Scientist: The target is a Swt1-like HEPN domain-containing protein from Anaerobacillus: MNEKELEYMKSAYGMLYEIEVKLDRMIVANLTKKYGYTWLLQRYETKTALHTRISYFVRYPNTLPHFTEDQIKLLYKLPNIRNKIAHAVLIDESEYKQIEKCYRLVKRQPIRKRERKSLIS

The starting nanobody, numbered sequentially along its chain, is: QVQLVESGGGLVQPGGSLRLSCAASGFTFSDAILNWYRQVPGQGLEWVTSIFRKGKKYYADSVKGRFTVSRDNPKSTVSLQMNSLKPEDTGVYYCMADAEPDFPKEHWGQGTQVTVSS

Structure prediction before any mutation:
Amino acid sequence: MNEKELEYMKSAYGMLYEIEVKLDRMIVANLTKKYGYTWLLQRYETKTALHTRISYFVRYPNTLPHFTEDQIKLLYKLPNIRNKIAHAVLIDESEYKQIEKCYRLVKRQPIRKRERKSLIS
Amino acid sequence: QVQLVESGGGLVQPGGSLRLSCAASGFTFSDAILNWYRQVPGQGLEWVTSIFRKGKKYYADSVKGRFTVSRDNPKSTVSLQMNSLKPEDTGVYYCMADAEPDFPKEHWGQGTQVTVSS
């Protein structure tokens, strides 16, 4: 792997890292608010696989910030790309662009899910 | 005790089909997310597909259109229909259950070998 390819792979990994961190923060913040900290500690591990983090957004669609079905499908492309990077397998341009697309998608999400306005005030 | 037992693996020629099955016990099957993974030589574990308790299905790009996951809750069984098999589908296929809150850890089967070779 030459210097240019190394920088390319480091850039891809950096975006994946930031995606994982933000998904984790979204899960922790919103599930703690909804169910309490003790409940969360019994069920969620911060060193869990990326696939598992994504699954929470399918499991708790009314508690976590919303991703559309197409956006969930996009996110599910990442675990196997991440696995390739972890084994030093050079990813292609399409895989890199997929990471970039997911990075922008996740970066735009709020950490806390927006609450519906109460009719009581 | 949680148990997951895969079956249906074997040797098949390219273009062929296999149906894998995973029989589960020891947890509330209808509440679980069921997953198929495969051990790919040189690349570690690869996620293949997930099926959620309400029937939503997600597939890795490499298998979409060729593989179909299904679940039979009364029989506590998750299945993987694999069509148009390619040599790159060769590997050990694992069933994994991610049980709902009462079972907070991943439960893995022992794996079943699939070999696609002429």
């Amino acid at each position: 792997m030459n210097e240019k390819e190394l920088e390319y792979m480091k850039s891809a990994y950096g975006m994946l890292y930031e995606i994982e961190v933000k998904l984790d923060r979204m899960i922790v913040a919103n599930l703690t608010k909804k169910y309490g900290y003790t409940w969360l500690l019994q069920r969620y591990e911060t060193k869990t696989a990326l696939h598992t983090r994504i699954s929470y957004f399918v499991r708790y669609p009314n508690t976590l910030p919303h991703f559309t079905e197409d956006q969930i499908k996009l996110l599910y492309k990442l675990p196997n790309i991440r696995n390739k990077i972890a084994h030093a397998v050079l990813i292609d341009e399409s895989e890199y662009k997929q990471i970039e697309k997911c990075y922008r998608l996740v970066k735009r999400q709020p950490i806390r899910k927006r609450e519906r306005k109460s009719l009581i005030s | 005790q949680v148990q997951l037992v895969e079956s249906g693996g074997g040797l098949v020629q390219p273009g062929g089909s296999l149906r894998l099955s995973c029989a589960a016990s020891g947890f509330t099957f209808s509440d679980a997310i069921l997953n198929w993974y495969r051990q790919v030589p040189g690349q570690g574990l690869e996620w293949v597909t997930s099926i959620f308790r309400k029937g939503k299905k997600y597939y890795a790009d490499s298998v979409k259109g060729r593989f179909t996951v299904s679940r039979d809750n009364p029989k506590s069984t998750v299945s993987l229909q694999m069509n148009s098999l390619k040599p790159e589908d060769t590997g050990v296929y694992y069933c994994m259950a991610d049980a709902e809150p009462d079972f907070p850890k991943e439960h893995w089967g022992q794996g079943t070998q699939v070999t696609v070779s002429s």

Colleague: All structures and binding outcomes here are computer predictions, not measurements.

Scientist: The first trial is N35D/Y58E. What do those binder residues touch?

Colleague: N35 in CDR1 grazes target H51. Y58 in CDR2 lies against target V58, E69, I72, K73 and Y76, hydrogen-bonding to E69. The pair is predicted to weaken binding sharply, leaving no reliable pose. Glutamate probably sacrifices the ring's packing and repels E69.

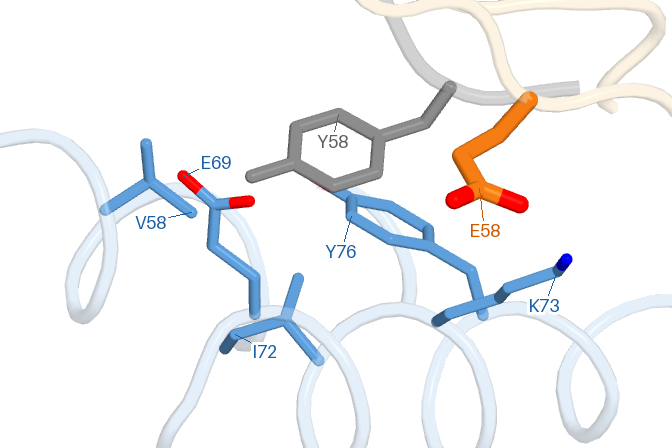
Y58E beside target V58, E69, I72, K73 and Y76, with the old side chain gray, the new one orange and target residues blue. Here and below, any dashes link polar atoms that lie close in one sampled model; the text follows the consensus of the predictions, so the two can differ.

Scientist: What about Y58L/P101Q?

Colleague: This replaces the same tyrosine and a CDR3 proline that brushes target W39 and R43. Predicted binding is greatly reduced, with no dependable pose. Leucine is hydrophobic, but may miss the ring's breadth and its hydrogen bond.

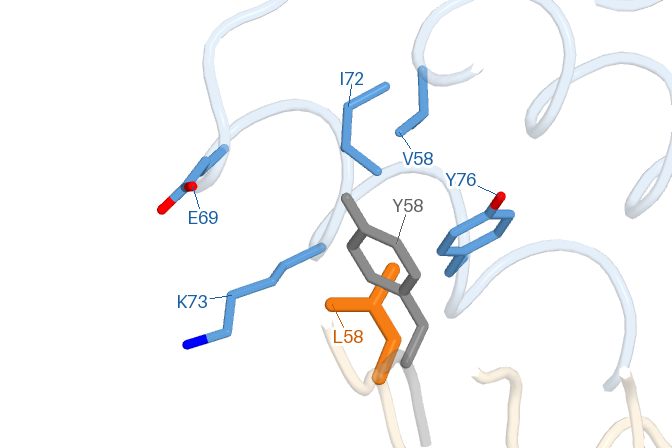
Y58L with target V58, E69, I72, K73 and Y76.

Scientist: And K56P/A99P?

Colleague: K56 in CDR2 forms a salt bridge with target E69, while A99 in CDR3 has no lasting contact. The mutations are predicted to diminish binding severely, and placement becomes uncertain. The bridging charge is gone, and either proline could distort its loop.

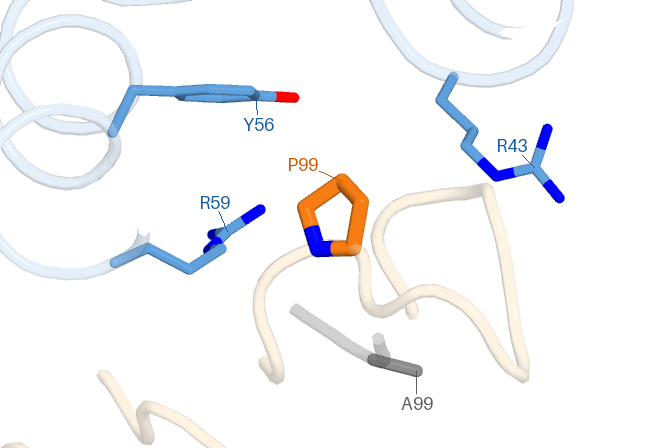
A99P with target R43, Y56 and R59.

Scientist: How does Y58V/P101L fare?

Colleague: It changes the well-packed tyrosine and the lightly touching proline. Predicted binding falls steeply, without a credible pose. Valine is probably too short to span the tyrosine's patch, though P101L could contribute.

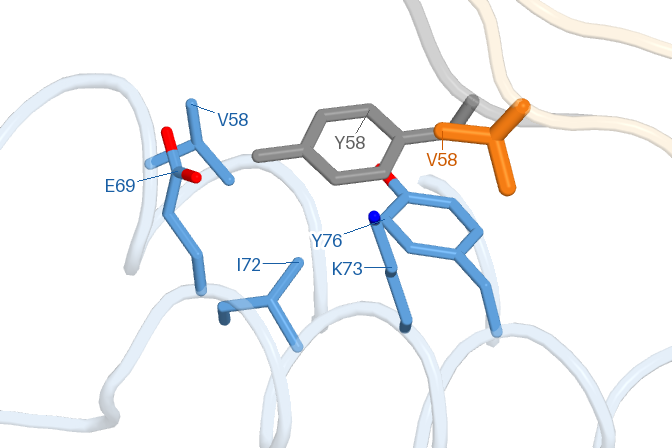
Y58V with target V58, E69, I72, K73 and Y76.

Scientist: Suppose Y58 stays, with N35H/P101L?

Colleague: Both original residues only skim the target, at H51 and at W39 and R43 respectively. Predicted binding is much reduced, and no clear pose emerges. Such light contacts don't explain this; loop shape may be involved.

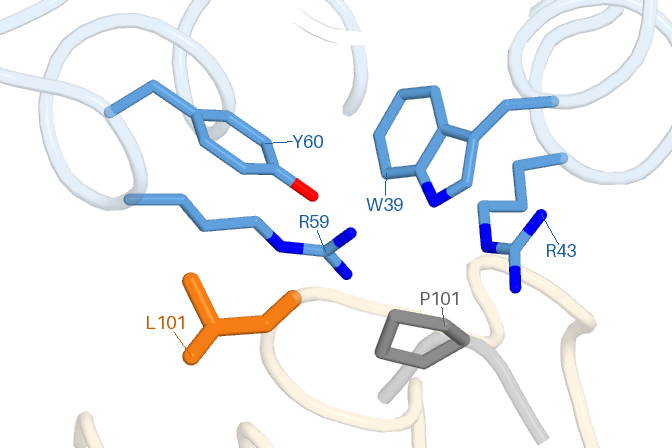
P101L, overlaid on the parent's pose, with target W39, R43, R59 and Y60.

Scientist: What happens with S50Y/E100V?

Colleague: S50 in CDR2 hydrogen-bonds to target H51, and E100 in CDR3 grazes target R59 and Y60. The pair is predicted to weaken binding greatly, with no settled pose. Tyrosine may crowd H51, while valine removes a charge complementary to R59.

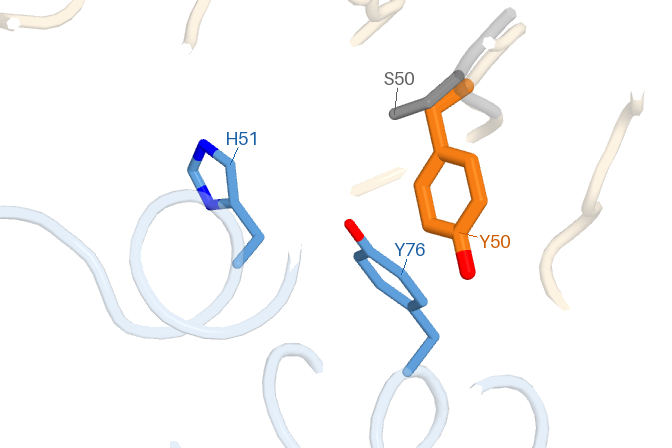
S50Y with target H51 and Y76.

Scientist: And N35D/P101V?

Colleague: Again, N35 is just touching target H51, and P101 target W39 and R43. Predicted binding drops heavily, with no trustworthy pose. Every N35 mutation so far has a partner, so the cause remains open.

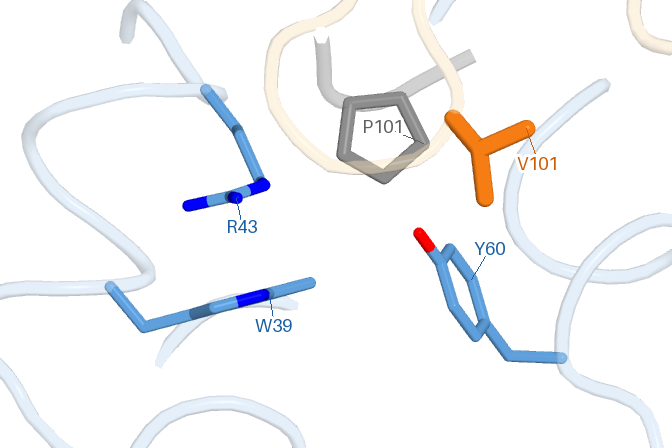
P101V, overlaid on the parent's pose, with target W39, R43 and Y60.

Scientist: What does Y58H/P101Q do?

Colleague: It swaps the tyrosine bonded to target E69 for another ring, and the peripheral proline for glutamine. This is predicted to diminish binding sharply, and the pose is unresolved. Histidine, smaller and more polar, may not reproduce tyrosine's reach and packing.

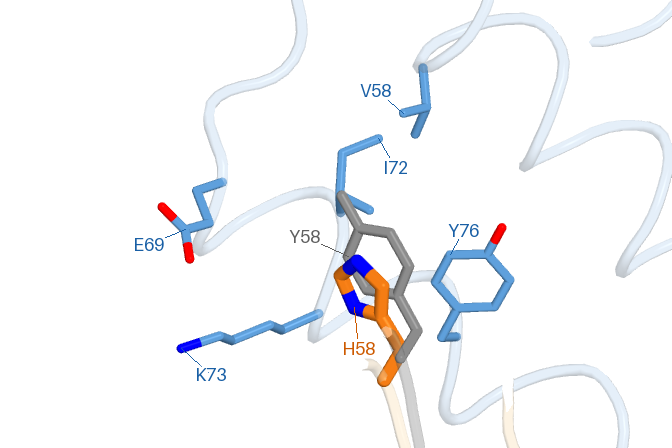
Y58H with target V58, E69, I72, K73 and Y76.

Scientist: How about P101R/P104G?

Colleague: P101 brushes target W39 and R43, and P104, also in CDR3, rests against R43. Predicted binding is improved, and this becomes the parent. R101 makes no persistent contact and G104 only grazes R43, so contacts don't explain the gain. Removing both prolines may let the loop settle differently.

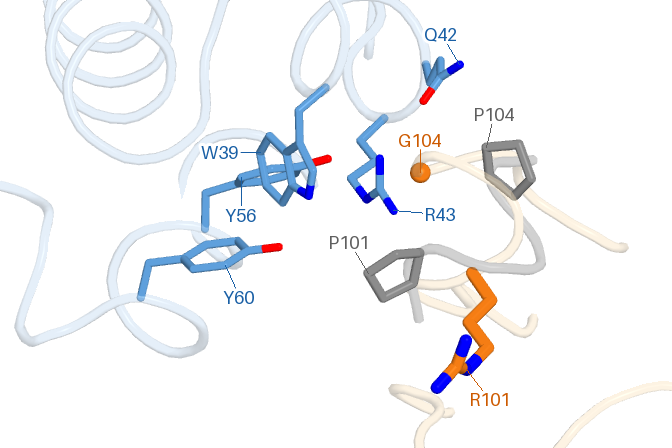
P101R/P104G with target W39, Q42, R43, Y56 and Y60.

Scientist: On that parent, what about K57I/D102E?

Colleague: Neither K57 in CDR2 nor D102 in CDR3 consistently touches the target. The pair is predicted to strengthen binding, and is carried forward too. I57 still makes no steady contact, E102 brushes target Q42, and binder E100 now packs against target R59. A shift in CDR3 could be responsible, but neither mutation can be credited alone.

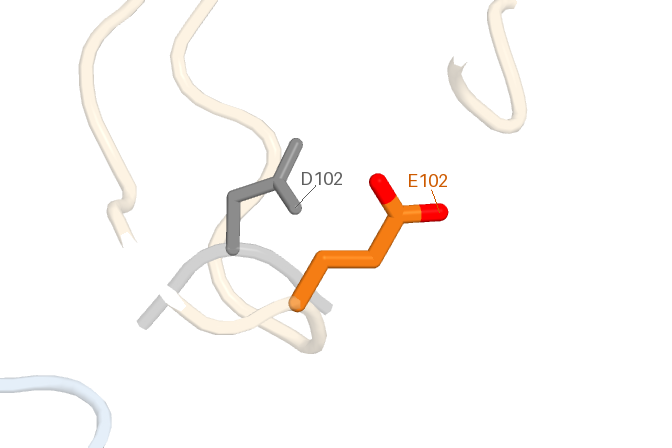
D102E, with no target residue close enough to be drawn.

Scientist: And Y58I/D98S?

Colleague: Y58 covers the target patch around I72 and Y76, and D98 in CDR3 forms a salt bridge with target R59. Predicted binding is far weaker, with no convincing pose. Isoleucine lacks the ring and hydroxyl, and serine lacks the charge, so two anchors are probably compromised.

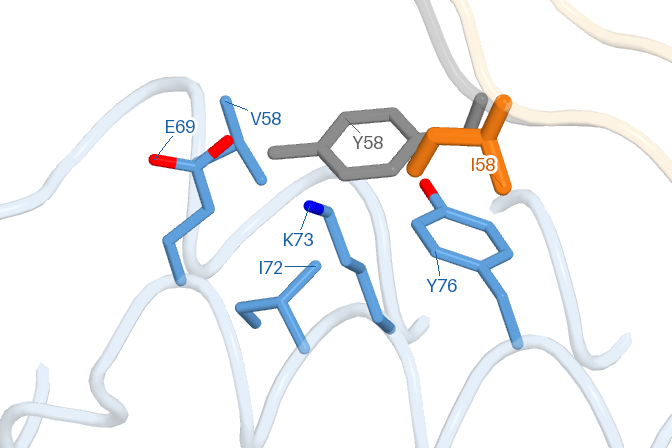
Y58I with target V58, E69, I72, K73 and Y76.

Scientist: What comes of I33A/A99S?

Colleague: I33 in CDR1 leans on target R59, while A99 has no regular partner. The mutations are predicted to weaken binding substantially. A33 and S99 only graze R59. Binder F52 and D98 gain packing against it, but hydrogen bonds from binder E100 to target Y60 and from the binder's Q43 backbone to target H87 disappear. Losing isoleucine's bulk may rearrange the fit around R59.

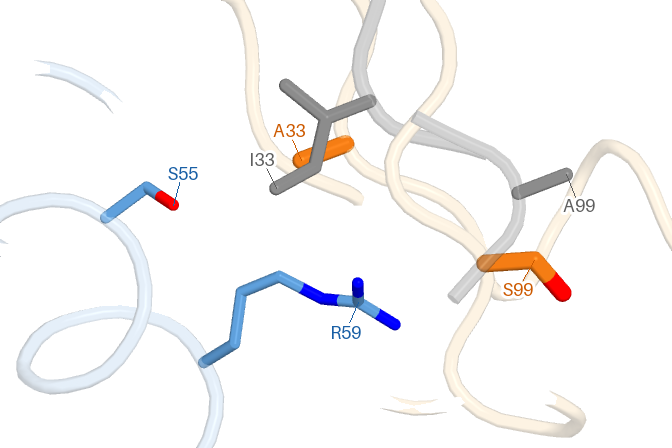
I33A/A99S with target S55 and R59.

Scientist: And A99S/K105I?

Colleague: Both are CDR3 positions without steady target contact. Predicted binding is reduced. The new residues make no lasting contact either, so any effect is presumably indirect.

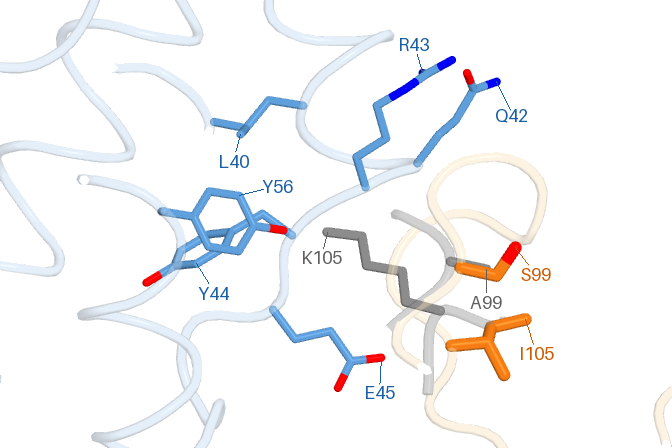
A99S/K105I with target L40, Q42, R43, Y44, E45 and Y56.

Scientist: How does L34M/F103P do?

Colleague: L34 in CDR1 has no stable target contact, and F103 in CDR3 sits against target Q42. The pair is predicted to diminish binding. M34 gains no contact and P103 still packs against Q42, but the backbone of binder framework Q43 loses its hydrogen bonds to target N83 and H87. That suggests the whole binder shifts.

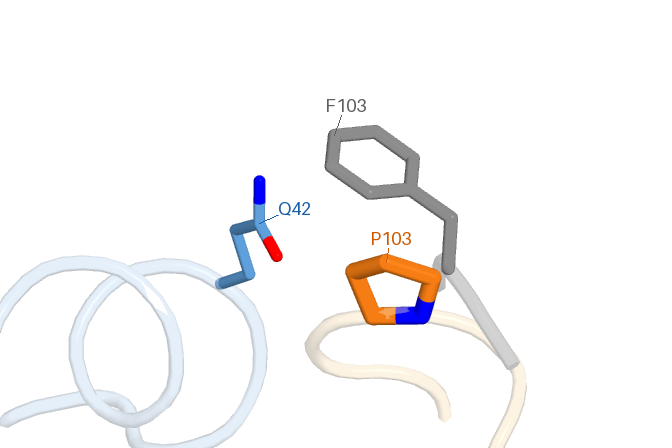
F103P with target Q42.

Scientist: What about D98E/E106L?

Colleague: D98 pairs with target R59, and E106 in CDR3 hydrogen-bonds to target T52. Here predicted binding is reduced. E98 keeps the salt bridge, but L106 loses contact, and binder E100 loses its bond to target Y60. Leucine's inability to hydrogen-bond through its side chain plausibly matters, as may the extra length at 98.

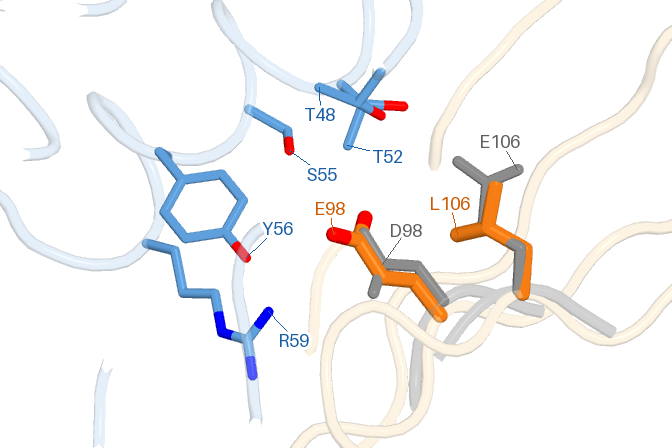
D98E/E106L with target T48, T52, S55, Y56 and R59.

Scientist: And R101P/K105I?

Colleague: In this parent R101 just brushes target R43, and K105 has no steady partner. Predicted binding is greatly reduced, leaving no reliable pose. K105I also appears in a milder loss, so restoring proline may be costly in this loop, though the comparison doesn't isolate it.

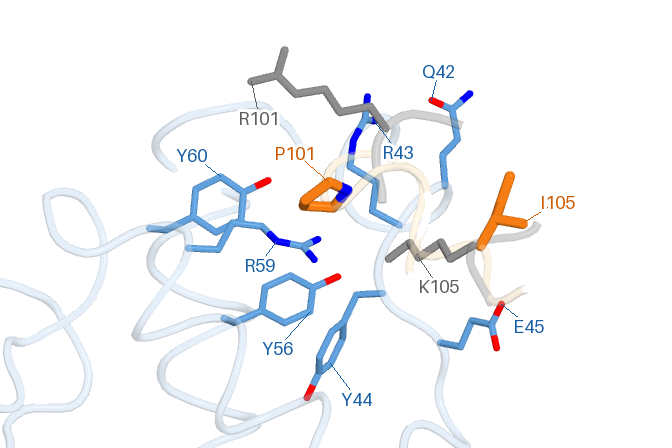
R101P/K105I, overlaid on the parent's pose, with target Q42, R43, Y44, E45, Y56, R59 and Y60.

Scientist: What does D98E/K105A give?

Colleague: D98 bridges to target R59, while K105 makes no sustained contact. The pair is predicted to weaken binding markedly. E98 now hydrogen-bonds to target T52 instead, and A105 gains nothing. Since E98 keeps the bridge in one variant and loses it here, the longer acid may hold R59 less dependably.

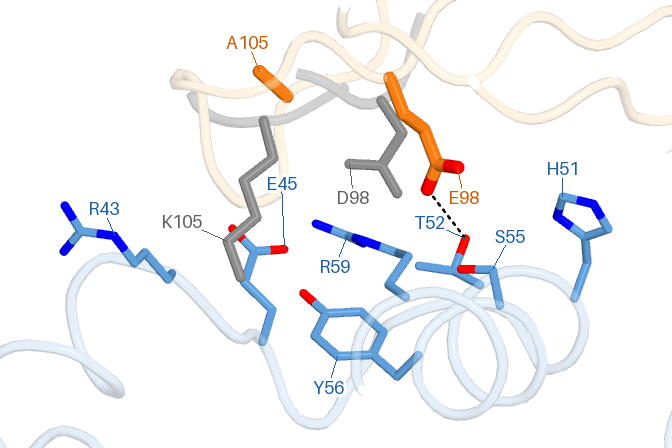
D98E/K105A with target R43, E45, H51, T52, S55, Y56 and R59.

Scientist: Which design is best overall?

Colleague: The one carrying K57I/P101R/D102E/P104G. Its predicted binding is much improved over the start, with moderate confidence in the interface: QVQLVESGGGLVQPGGSLRLSCAASGFTFSDAILNWYRQVPGQGLEWVTSIFRKGKIYYADSVKGRFTVSRDNPKSTVSLQMNSLKPEDTGVYYCMADAEREFGKEHWGQGTQVTVSS

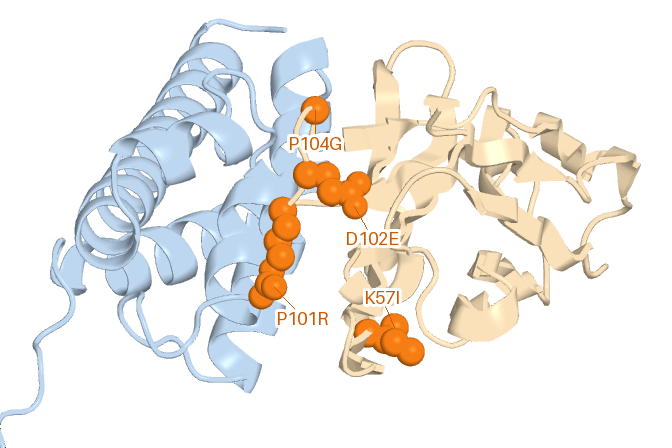
The final complex, with the target pale blue, the binder pale orange and side chains differing from the start as orange spheres.

Scientist: So what does this target want from a binder?

Colleague: The predictions favor tyrosine at binder 58, covering the helical patch of target V58, E69, I72, K73 and Y76, with K56 supplying a positive charge for E69. Around target R59 they favor hydrophobic bulk at I33 and acids at D98 and E100. Small, polar S50 suits target H51, and E106 offers a hydrogen bond to target T52.

Other binder contacts are never varied: Y37 and W47 meet target H51, W47 also reaches Y76 and N80, F52 packs against S55 and V58, D61 pairs with K77, and the Q43 backbone bonds to N83 and H87.

The predictions also favor replacing the CDR3 prolines with R101 and G104 together, followed by I57 with E102. They argue against replacing Y58, adding bulk at 50, shrinking I33, altering D98 or introducing loop prolines, and suggest caution at N35 and K105 despite their scant contact. Because all mutations come in pairs, each single-position preference remains an inference.